The starting design was a 76-residue minibinder against a GIY-YIG nuclease family protein from a Chloroflexota bacterium.

Target: MKDFTLESERCIKMEGDRLRTEMERERHSEIQIPPIALDWSYWHSWWDVERDARHDGVVVPNKQPGVYEVMLDDVRKTLLAIGRTNDLRMRIKQGLVRGKTPHSVGKRIRADIKDGRVCASDIGIRWAVTDRPAAVAEELHRRYKARFGELPKYNMRG

Starting design: MIIVNVTNNDETISYLLELLDDEKTVLIADAETGEELGIVYVDEEGDLVANEFSEEDPVSEDDFEALYDYLKKMLQ

In silico complex, binder last:
Amino acid sequence: MKDFTLESERCIKMEGDRLRTEMERERHSEIQIPPIALDWSYWHSWWDVERDARHDGVVVPNKQPGVYEVMLDDVRKTLLAIGRTNDLRMRIKQGLVRGKTPHSVGKRIRADIKDGRVCASDIGIRWAVTDRPAAVAEELHRRYKARFGELPKYNMRG
Amino acid sequence: MIIVNVTNNDETISYLLELLDDEKTVLIADAETGEELGIVYVDEEGDLVANEFSEEDPVSEDDFEALYDYLKKMLQ
């Protein structure tokens, strides 16, 4: 199992500690903003998601809102995309990977796979359930852009 | 048959959703132009899937998510 997780989790944890200190300075009585806590799945290969490994125990959650990350398992461990959805299974399995529901990022990744620009065997996907997918995804995008200067490759339109 | 108005990025599109005679397929059409955009059905794994009639993506993923609960309800 390749470990794709540390950078994003470390960034969230560091930001949480900073937010706690700022809340203490801003007079406890007005607003309390808890740190974002995400229970990330393990990284699953593109092919595990495509196969829908219900028989093998890998199941993208159905009817659960959440966020997801797509990573290229190359030397750099590059995040390719950060997404959000009201239904993880519909967006990740059927949209992103299988192309059976509309998914513009998935269409671009699948085209790059077909043209040999990226190898599907090197792509990992993970998700986290949250009832605030838009807000969490926005914060993940903000933190990524603050650290790397740009959004992940497939989150940039165009 | 129902009409759903979806607003994303300050753009509103009215979609017509029509359960076809097989009672297993929903047609998605642009309600103002009548253009047929795609069909939706439930596959053998129980997952809702779409076939679009155009290589361009006439229904965006954000619009599709807004339609999703209606489509699931119509296909139950």
């Amino acid at each position: 199992m390749k470990d794709f997780t540390l950078e994003s989790e470390r960034c969230i944890k560091m930001e949480g500690d900073r937010l706690r200190t700022e809340m203490e300075r801003e007079r406890h009585s007005e607003i309390q903003i808890p740190p974002i806590a995400l229970d990330w799945s393990y990284w699953h290969s593109w092919w595990d998601v495509e196969r829908d490994a219900r028989h093998d125990g890998v199941v993208v959650p159905n009817k659960q809102p959440g966020v997801y990350e797509v990573m290229l398992d190359d030397v750099r461990k590059t995040l390719l995309a950060i997404g959000r959805t009201n239904d993880l299974r519909m967006r990740i399995k059927q949209g992103l990977v299988r192309g059976k529901t509309p998914h513009s990022v998935g269409k671009r990744i699948r085209a790059d796979i077909k043209d040999g620009r990226v190898c599907a065997s090197d792509i990992g996907i993970r998700w986290a359930v949250t009832d605030r997918p838009a807000a969490v995804a926005e914060e993940l995008h903000r933190r990524y852009k603050a650290r790397f200067g740009e959004l992940p490759k497939y989150n940039m339109r165009g | 048959m129902i009409i759903v108005n979806v607003t994303n990025n300050d753009e509103t599109i009215s979609y017509l959703l029509e359960l076809l005679d097989d009672e297993k397929t929903v047609l998605i059409a642009d309600a103002e132009t009548g253009e047929e955009l795609g069909i939706v059905y439930v596959d053998e794994e129980g997952d809702l899937v779409a076939n679009e009639f155009s290589e361009e993506d006439p229904v965006s993923e954000d619009d599709f998510e807004a339609l999703y609960d209606y489509l699931k309800k119509m296909l139950q």

The binder presented its fifth strand, its helix and nearby loops to a largely basic surface. Its strand paired with the backbone of target K100, acidic side chains met target R91, K93, R98 and K107, and binder F64 and Y68 lay against target M90. All structures and outcomes here were computed, and none was confirmed by experiment.

## Mutant 1: E45D/E61K

Binder loop residue E45 formed salt bridges with target K93 and R98, while helix residue E61 touched target R91 and H103 and hydrogen-bonded to S104. Predicted affinity fell sharply, and no reliable complex emerged. Placing lysine beside R91 probably caused repulsion, though shortening E45 may also have mattered.

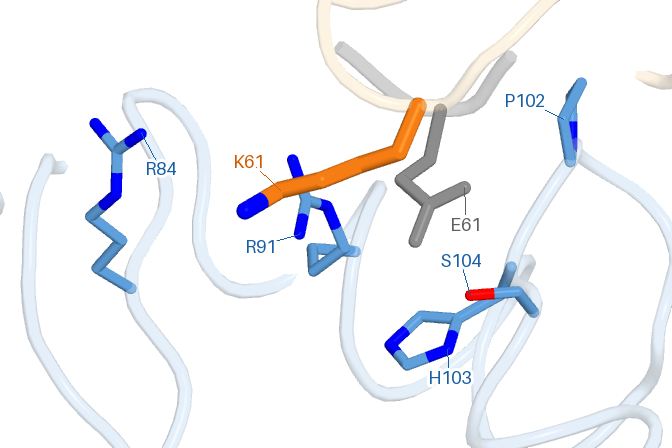
E61K overlaid on the earlier pose, with the old side chain gray, the new one orange, and target residues including R91, H103 and S104 blue. Throughout, dashed lines are the polar contacts of just the one model drawn; a bond that most other predictions lack is treated as absent in the text.

## Mutant 2: A50R/E65R

Strand residue A50 made the backbone bond to target K100, and helix residue E65 engaged target T85, N86, M90 and R91. The pair was predicted to be very damaging. The binder could not be placed with confidence, plausibly because both arginines added positive charge against a basic surface.

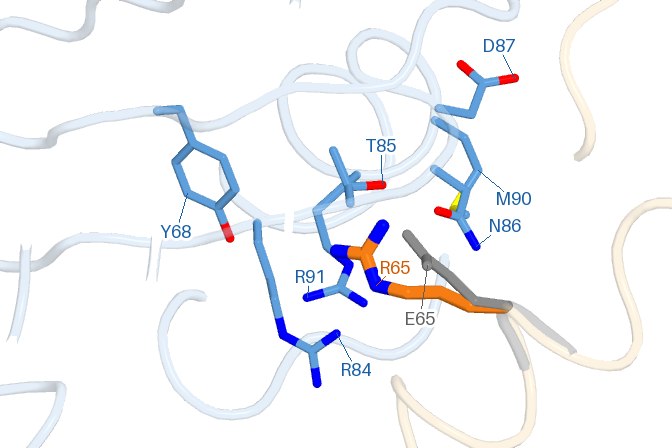
E65R overlaid on the earlier pose, near target T85, N86 and R91.

## Mutant 3: E45Q/S60I

E45 bridged target K93 and R98, whereas binder loop residue S60 only grazed target P102. These mutations were expected to hurt badly, and the pose became uncertain. Glutamine keeps glutamate's length without its charge, so lost salt bridges were the likelier cause.

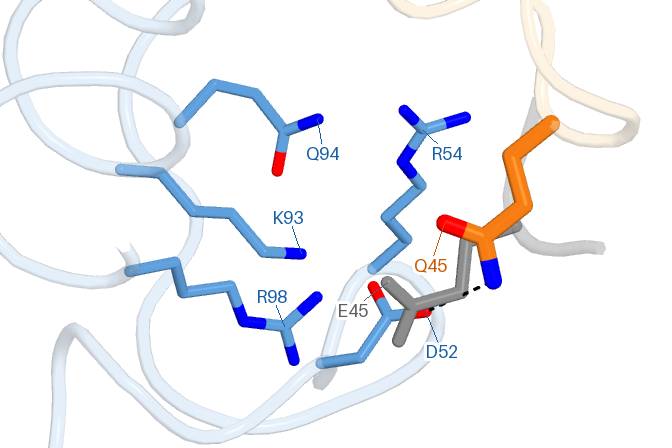
E45Q beside target K93, Q94 and R98.

## Mutant 4: E65D/K72Y

On the helix, E65 hydrogen-bonded to target T85 and the N86 backbone and paired with R91, while K72 sat near the like charge of target K63. Predicted affinity rose, and this mutant replaced the start as the working design. D65 kept those polar contacts and added a hydrogen bond to N86, Y72 rested against K63, and binder L48 gained a backbone hydrogen bond with target Q94. Either a snugger fit or relief of repulsion could have explained the gain.

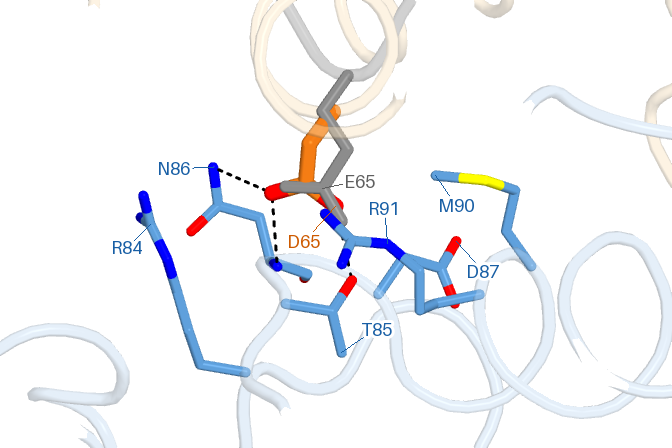
E65D among target T85, N86 and R91.

## Mutant 5: L48F/Y68L

Strand residue L48 had its backbone bond with target Q94, and helix residue Y68 lay on target D87 and M90. The exchange was predicted to be advantageous and was carried forward. F48 kept its bond and reached M90, while L68 settled on target N86 and M90. Binder Y72 also bonded to D87, and binder D57 met target P102. Together, the new hydrophobic side chains may have enclosed the methionine better.

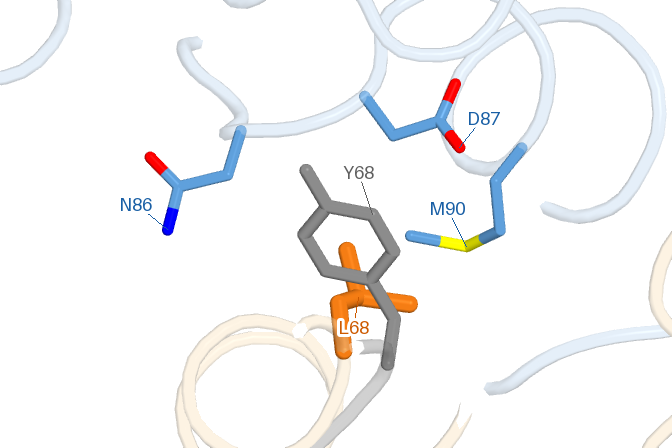
Y68L against target N86, D87 and M90.

## Mutant 6: F48A/D62I

F48 contacted target M90 and Q94, and helix residue D62 formed a salt bridge with target R91. Predicted affinity fell far below that of the working design. Both replacements only brushed the target. Binder E61 picked up a bridge to R91, apparently too little to offset the lost packing and charge.

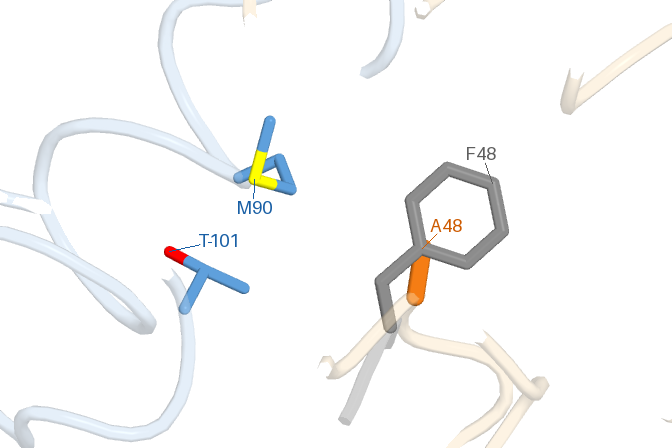
F48A near target M90 and T101.

## Mutant 7: E45R/E61D

E45 paired with target K93 and R98, and E61 nestled among target R91, P102, H103 and S104. The combination was predicted to be severely damaging, leaving no dependable pose. Arginine probably repelled its basic neighbours, and aspartate may have fallen short of S104.

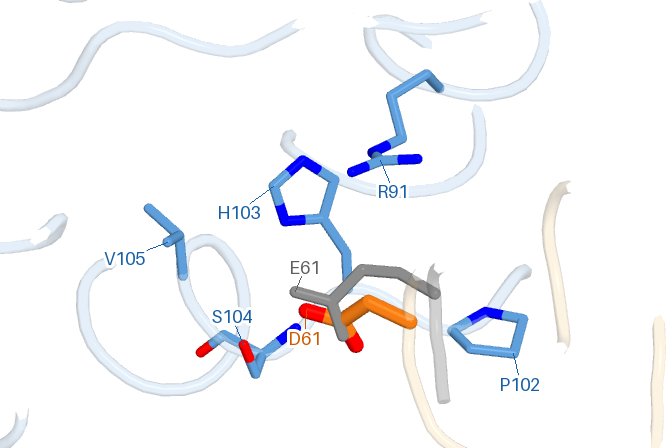
E61D overlaid on the earlier pose, near target R91, H103 and S104.

## Mutant 8: D47L/E55F/F64T

Strand residue D47 bridged target R89 and K93, loop residue E55 had a backbone hydrogen bond with target K107, and helix residue F64 covered target M90, T101 and P102. This set was expected to hurt greatly. No convincing complex formed, perhaps because two acids and a broad aromatic contact disappeared together.

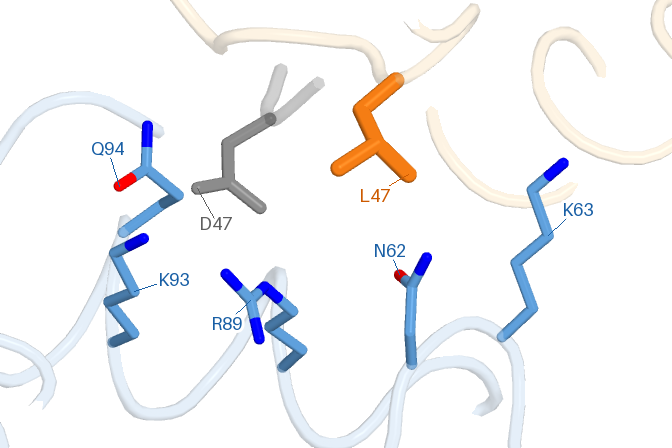
D47L overlaid on the earlier pose, near target R89, K93 and Q94.

## Mutant 9: A50L/E52D/L68K

A50 touched target K100 and T101, nearby E52 skimmed target P102, and L68 lay on target N86 and M90. Predicted affinity fell steeply, and the binder's placement was unresolved. A charged lysine against methionine was one plausible cause, inseparable from the strand mutations.

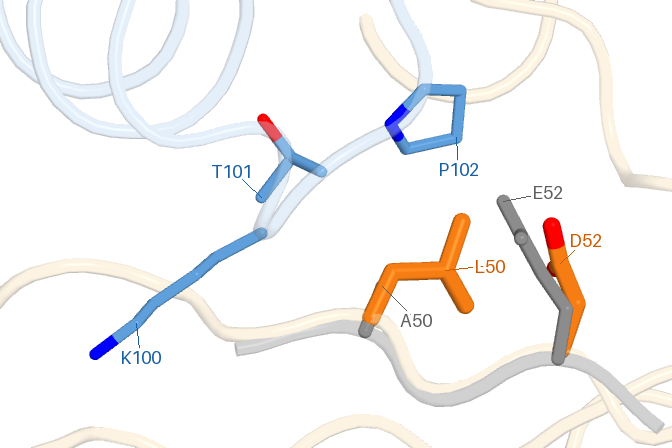
A50L/E52D overlaid on the earlier pose, beside target K100, T101 and P102.

## Mutant 10: V49A/L68Y

Strand residue V49 leaned on target K100, and L68 on target N86 and M90. Trimming one and reverting the other was predicted to be highly damaging. A49 scarcely reached the target. Binder Y68 touched M90 and bonded to target D87, while binder Y72 switched its bond from D87 to target K63 and binder D57 left target P102. Both thinner strand packing and this rearrangement may have contributed.

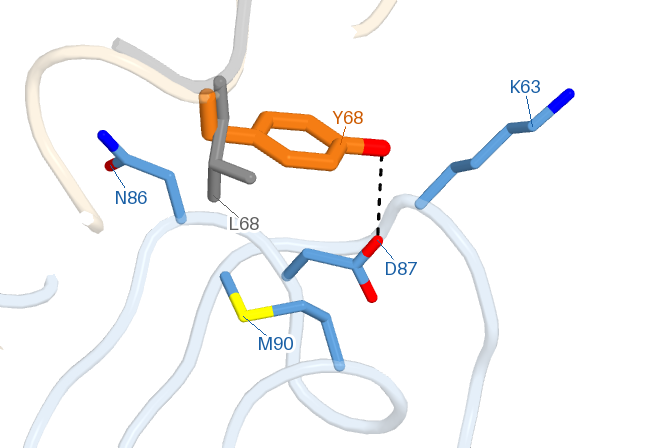
L68Y among target K63, N86, D87 and M90.

## Mutant 11: A50S/F64I

A50 and F64 both contacted target T101, with A50 also bonding to K100 and F64 spanning M90 and P102 on the target. The mutations were expected to hurt substantially, and no trustworthy pose remained. Branched isoleucine probably could not replace the flat ring, although serine's polarity was another possibility.

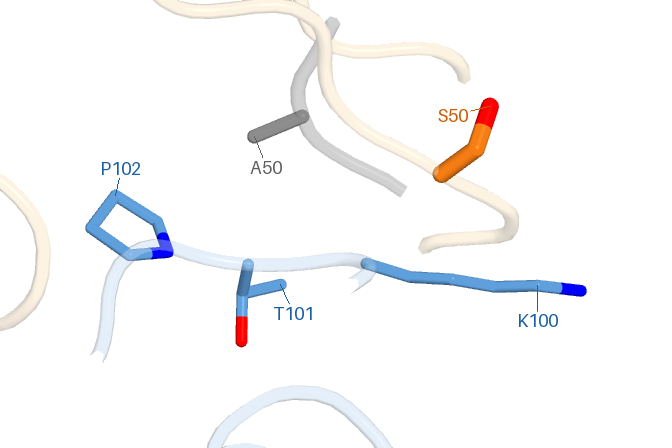
A50S overlaid on the earlier pose, beside target K100, T101 and P102.

## Mutant 12: E45K/D62E

E45 held target K93 and R98, and D62 held target R91. There was a large fall in predicted affinity, with no settled binding mode. Since D62E preserved its charge, the reversal at position 45 was the stronger suspect.

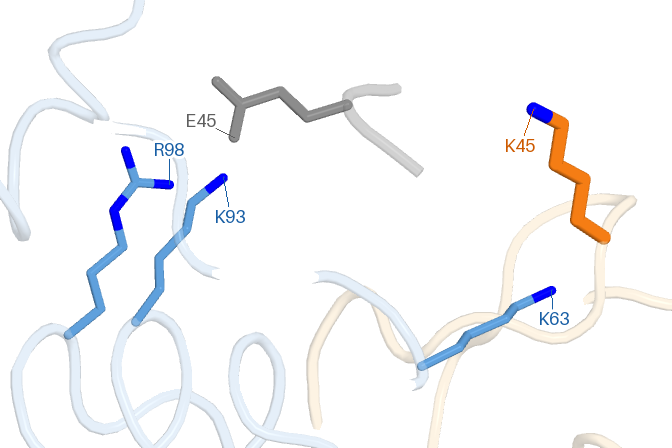
E45K overlaid on the earlier pose, near target K63, K93 and R98.

## Mutant 13: E45D/A50D/L68W

E45 reached target K93 and R98, A50 met target K100 and T101, and L68 met target N86 and M90. The trio was predicted to be strongly damaging. D45 made no lasting contact, suggesting that charge without reach was insufficient. D50 kept only the backbone bond, and W68 lay on M90 and bonded to target D87. Binder D57, D62 and Y72 lost their respective links to target P102, R91 and D87, so the cost was probably shared.

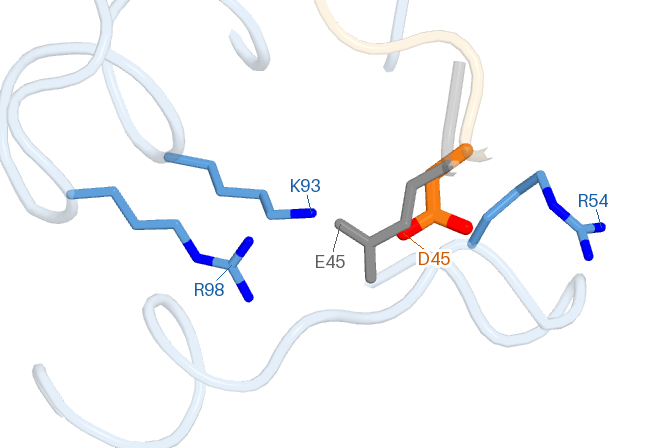
E45D near target R54, K93 and R98.

## Mutant 14: F64K/Y72Q

F64 covered target M90, T101 and P102, while Y72 touched target K63 and bonded to D87. Removing both rings was expected to hurt heavily. The complex could not be reliably modelled, and lysine likely suited the mostly nonpolar patch poorly.

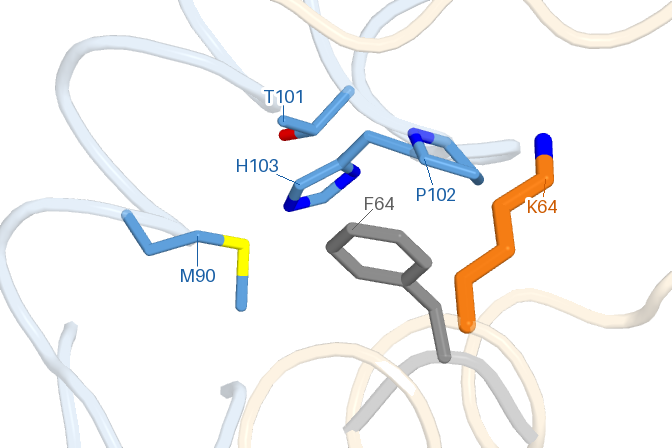
F64K overlaid on the earlier pose, against target M90, T101 and P102.

## Mutant 15: E55A/D65E

E55 had its backbone bond with target K107, and D65 engaged target T85, N86 and R91. Predicted affinity fell markedly, and the pose was no longer clear. The contacts did not readily explain so large a loss, since the starting design had accommodated E65.

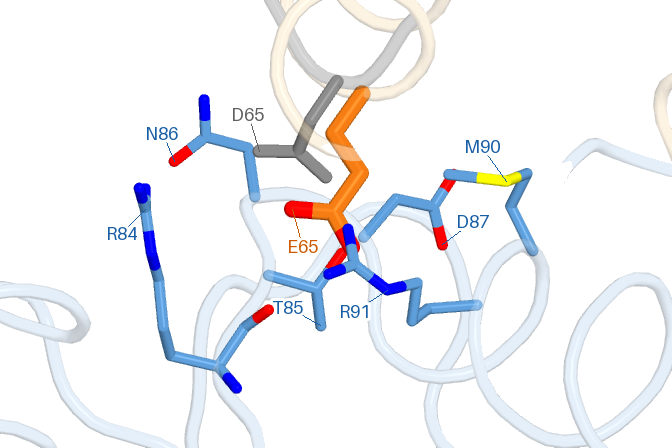
D65E overlaid on the earlier pose, near target T85, N86 and R91.

## Mutant 16: D47T/A50G/D57F

D47 bridged target R89 and K93, A50 paired with target K100, and loop residue D57 touched target P102 and bridged K107. These changes were predicted to be deeply damaging. No credible pose emerged, plausibly because salt bridges vanished at two sites while glycine loosened the strand.

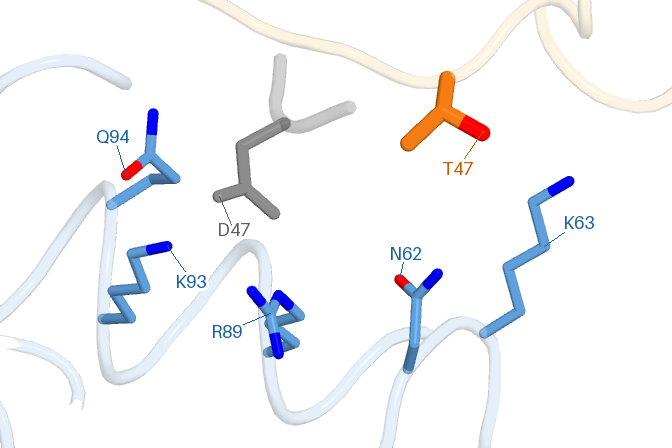
D47T overlaid on the earlier pose, near target R89, K93 and Q94.

## Mutant 17: E32D/A50F/Y70E

A50 bonded to target K100 and touched T101, whereas binder E32, in a loop, and Y70, on the helix, had no persistent target contacts. The mutations were expected to help, and all were kept. F50 retained the backbone bond and lay against target P102, which binder D57 no longer touched. D32 and E70 remained out of contact. Aromatic packing on proline was a plausible reason, although the added negative charge of E70 could also have contributed.

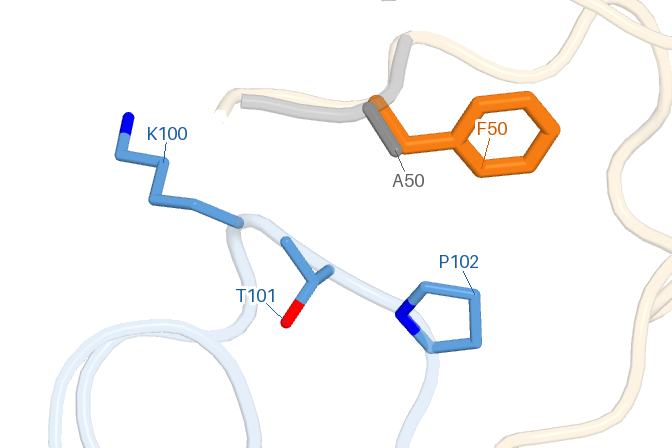
A50F beside target K100, T101 and P102.

## The resulting design

Mutant 17 was the best overall, with predicted affinity far above the start. It carried E32D/L48F/A50F/E65D/Y68L/Y70E/K72Y.

Final design: MIIVNVTNNDETISYLLELLDDEKTVLIADADTGEELGIVYVDEEGDFVFNEFSEEDPVSEDDFDALLDELYKMLQ

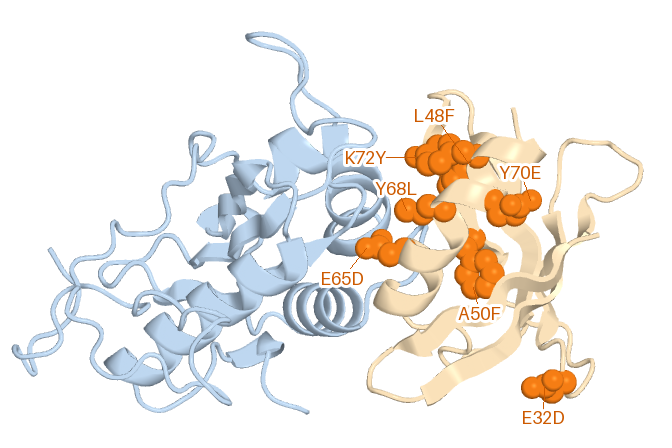
The final complex, with the target pale blue, the binder pale orange and side chains that differ from the start as orange spheres.

Because mutations always came in groups, preferences at single positions remained inferences. The predictions favored acids of suitable length facing the target's basic residues: glutamate at binder position 45 for K93 and R98, and aspartate at 47 for R89 and K93, at 57 for K107 and at 62 for R84 and R91. Glutamate at 61 reached target S104, and aspartate at 65 fitted target T85, N86 and R91.

They also favored hydrophobic packing among those charges. Binder F48, V49 and F50 held the strand along target Q94, K100 and P102. On the helix, F64 covered target T101 and P102, L68 covered target M90, and Y72 met target K63 and D87. The changes to avoid, by these predictions, were adding positive charge at the interface, neutralizing its acids, shortening E45 or E61, trimming F48 or V49, replacing the ring at 64, and putting a bulky aromatic or lysine at 68.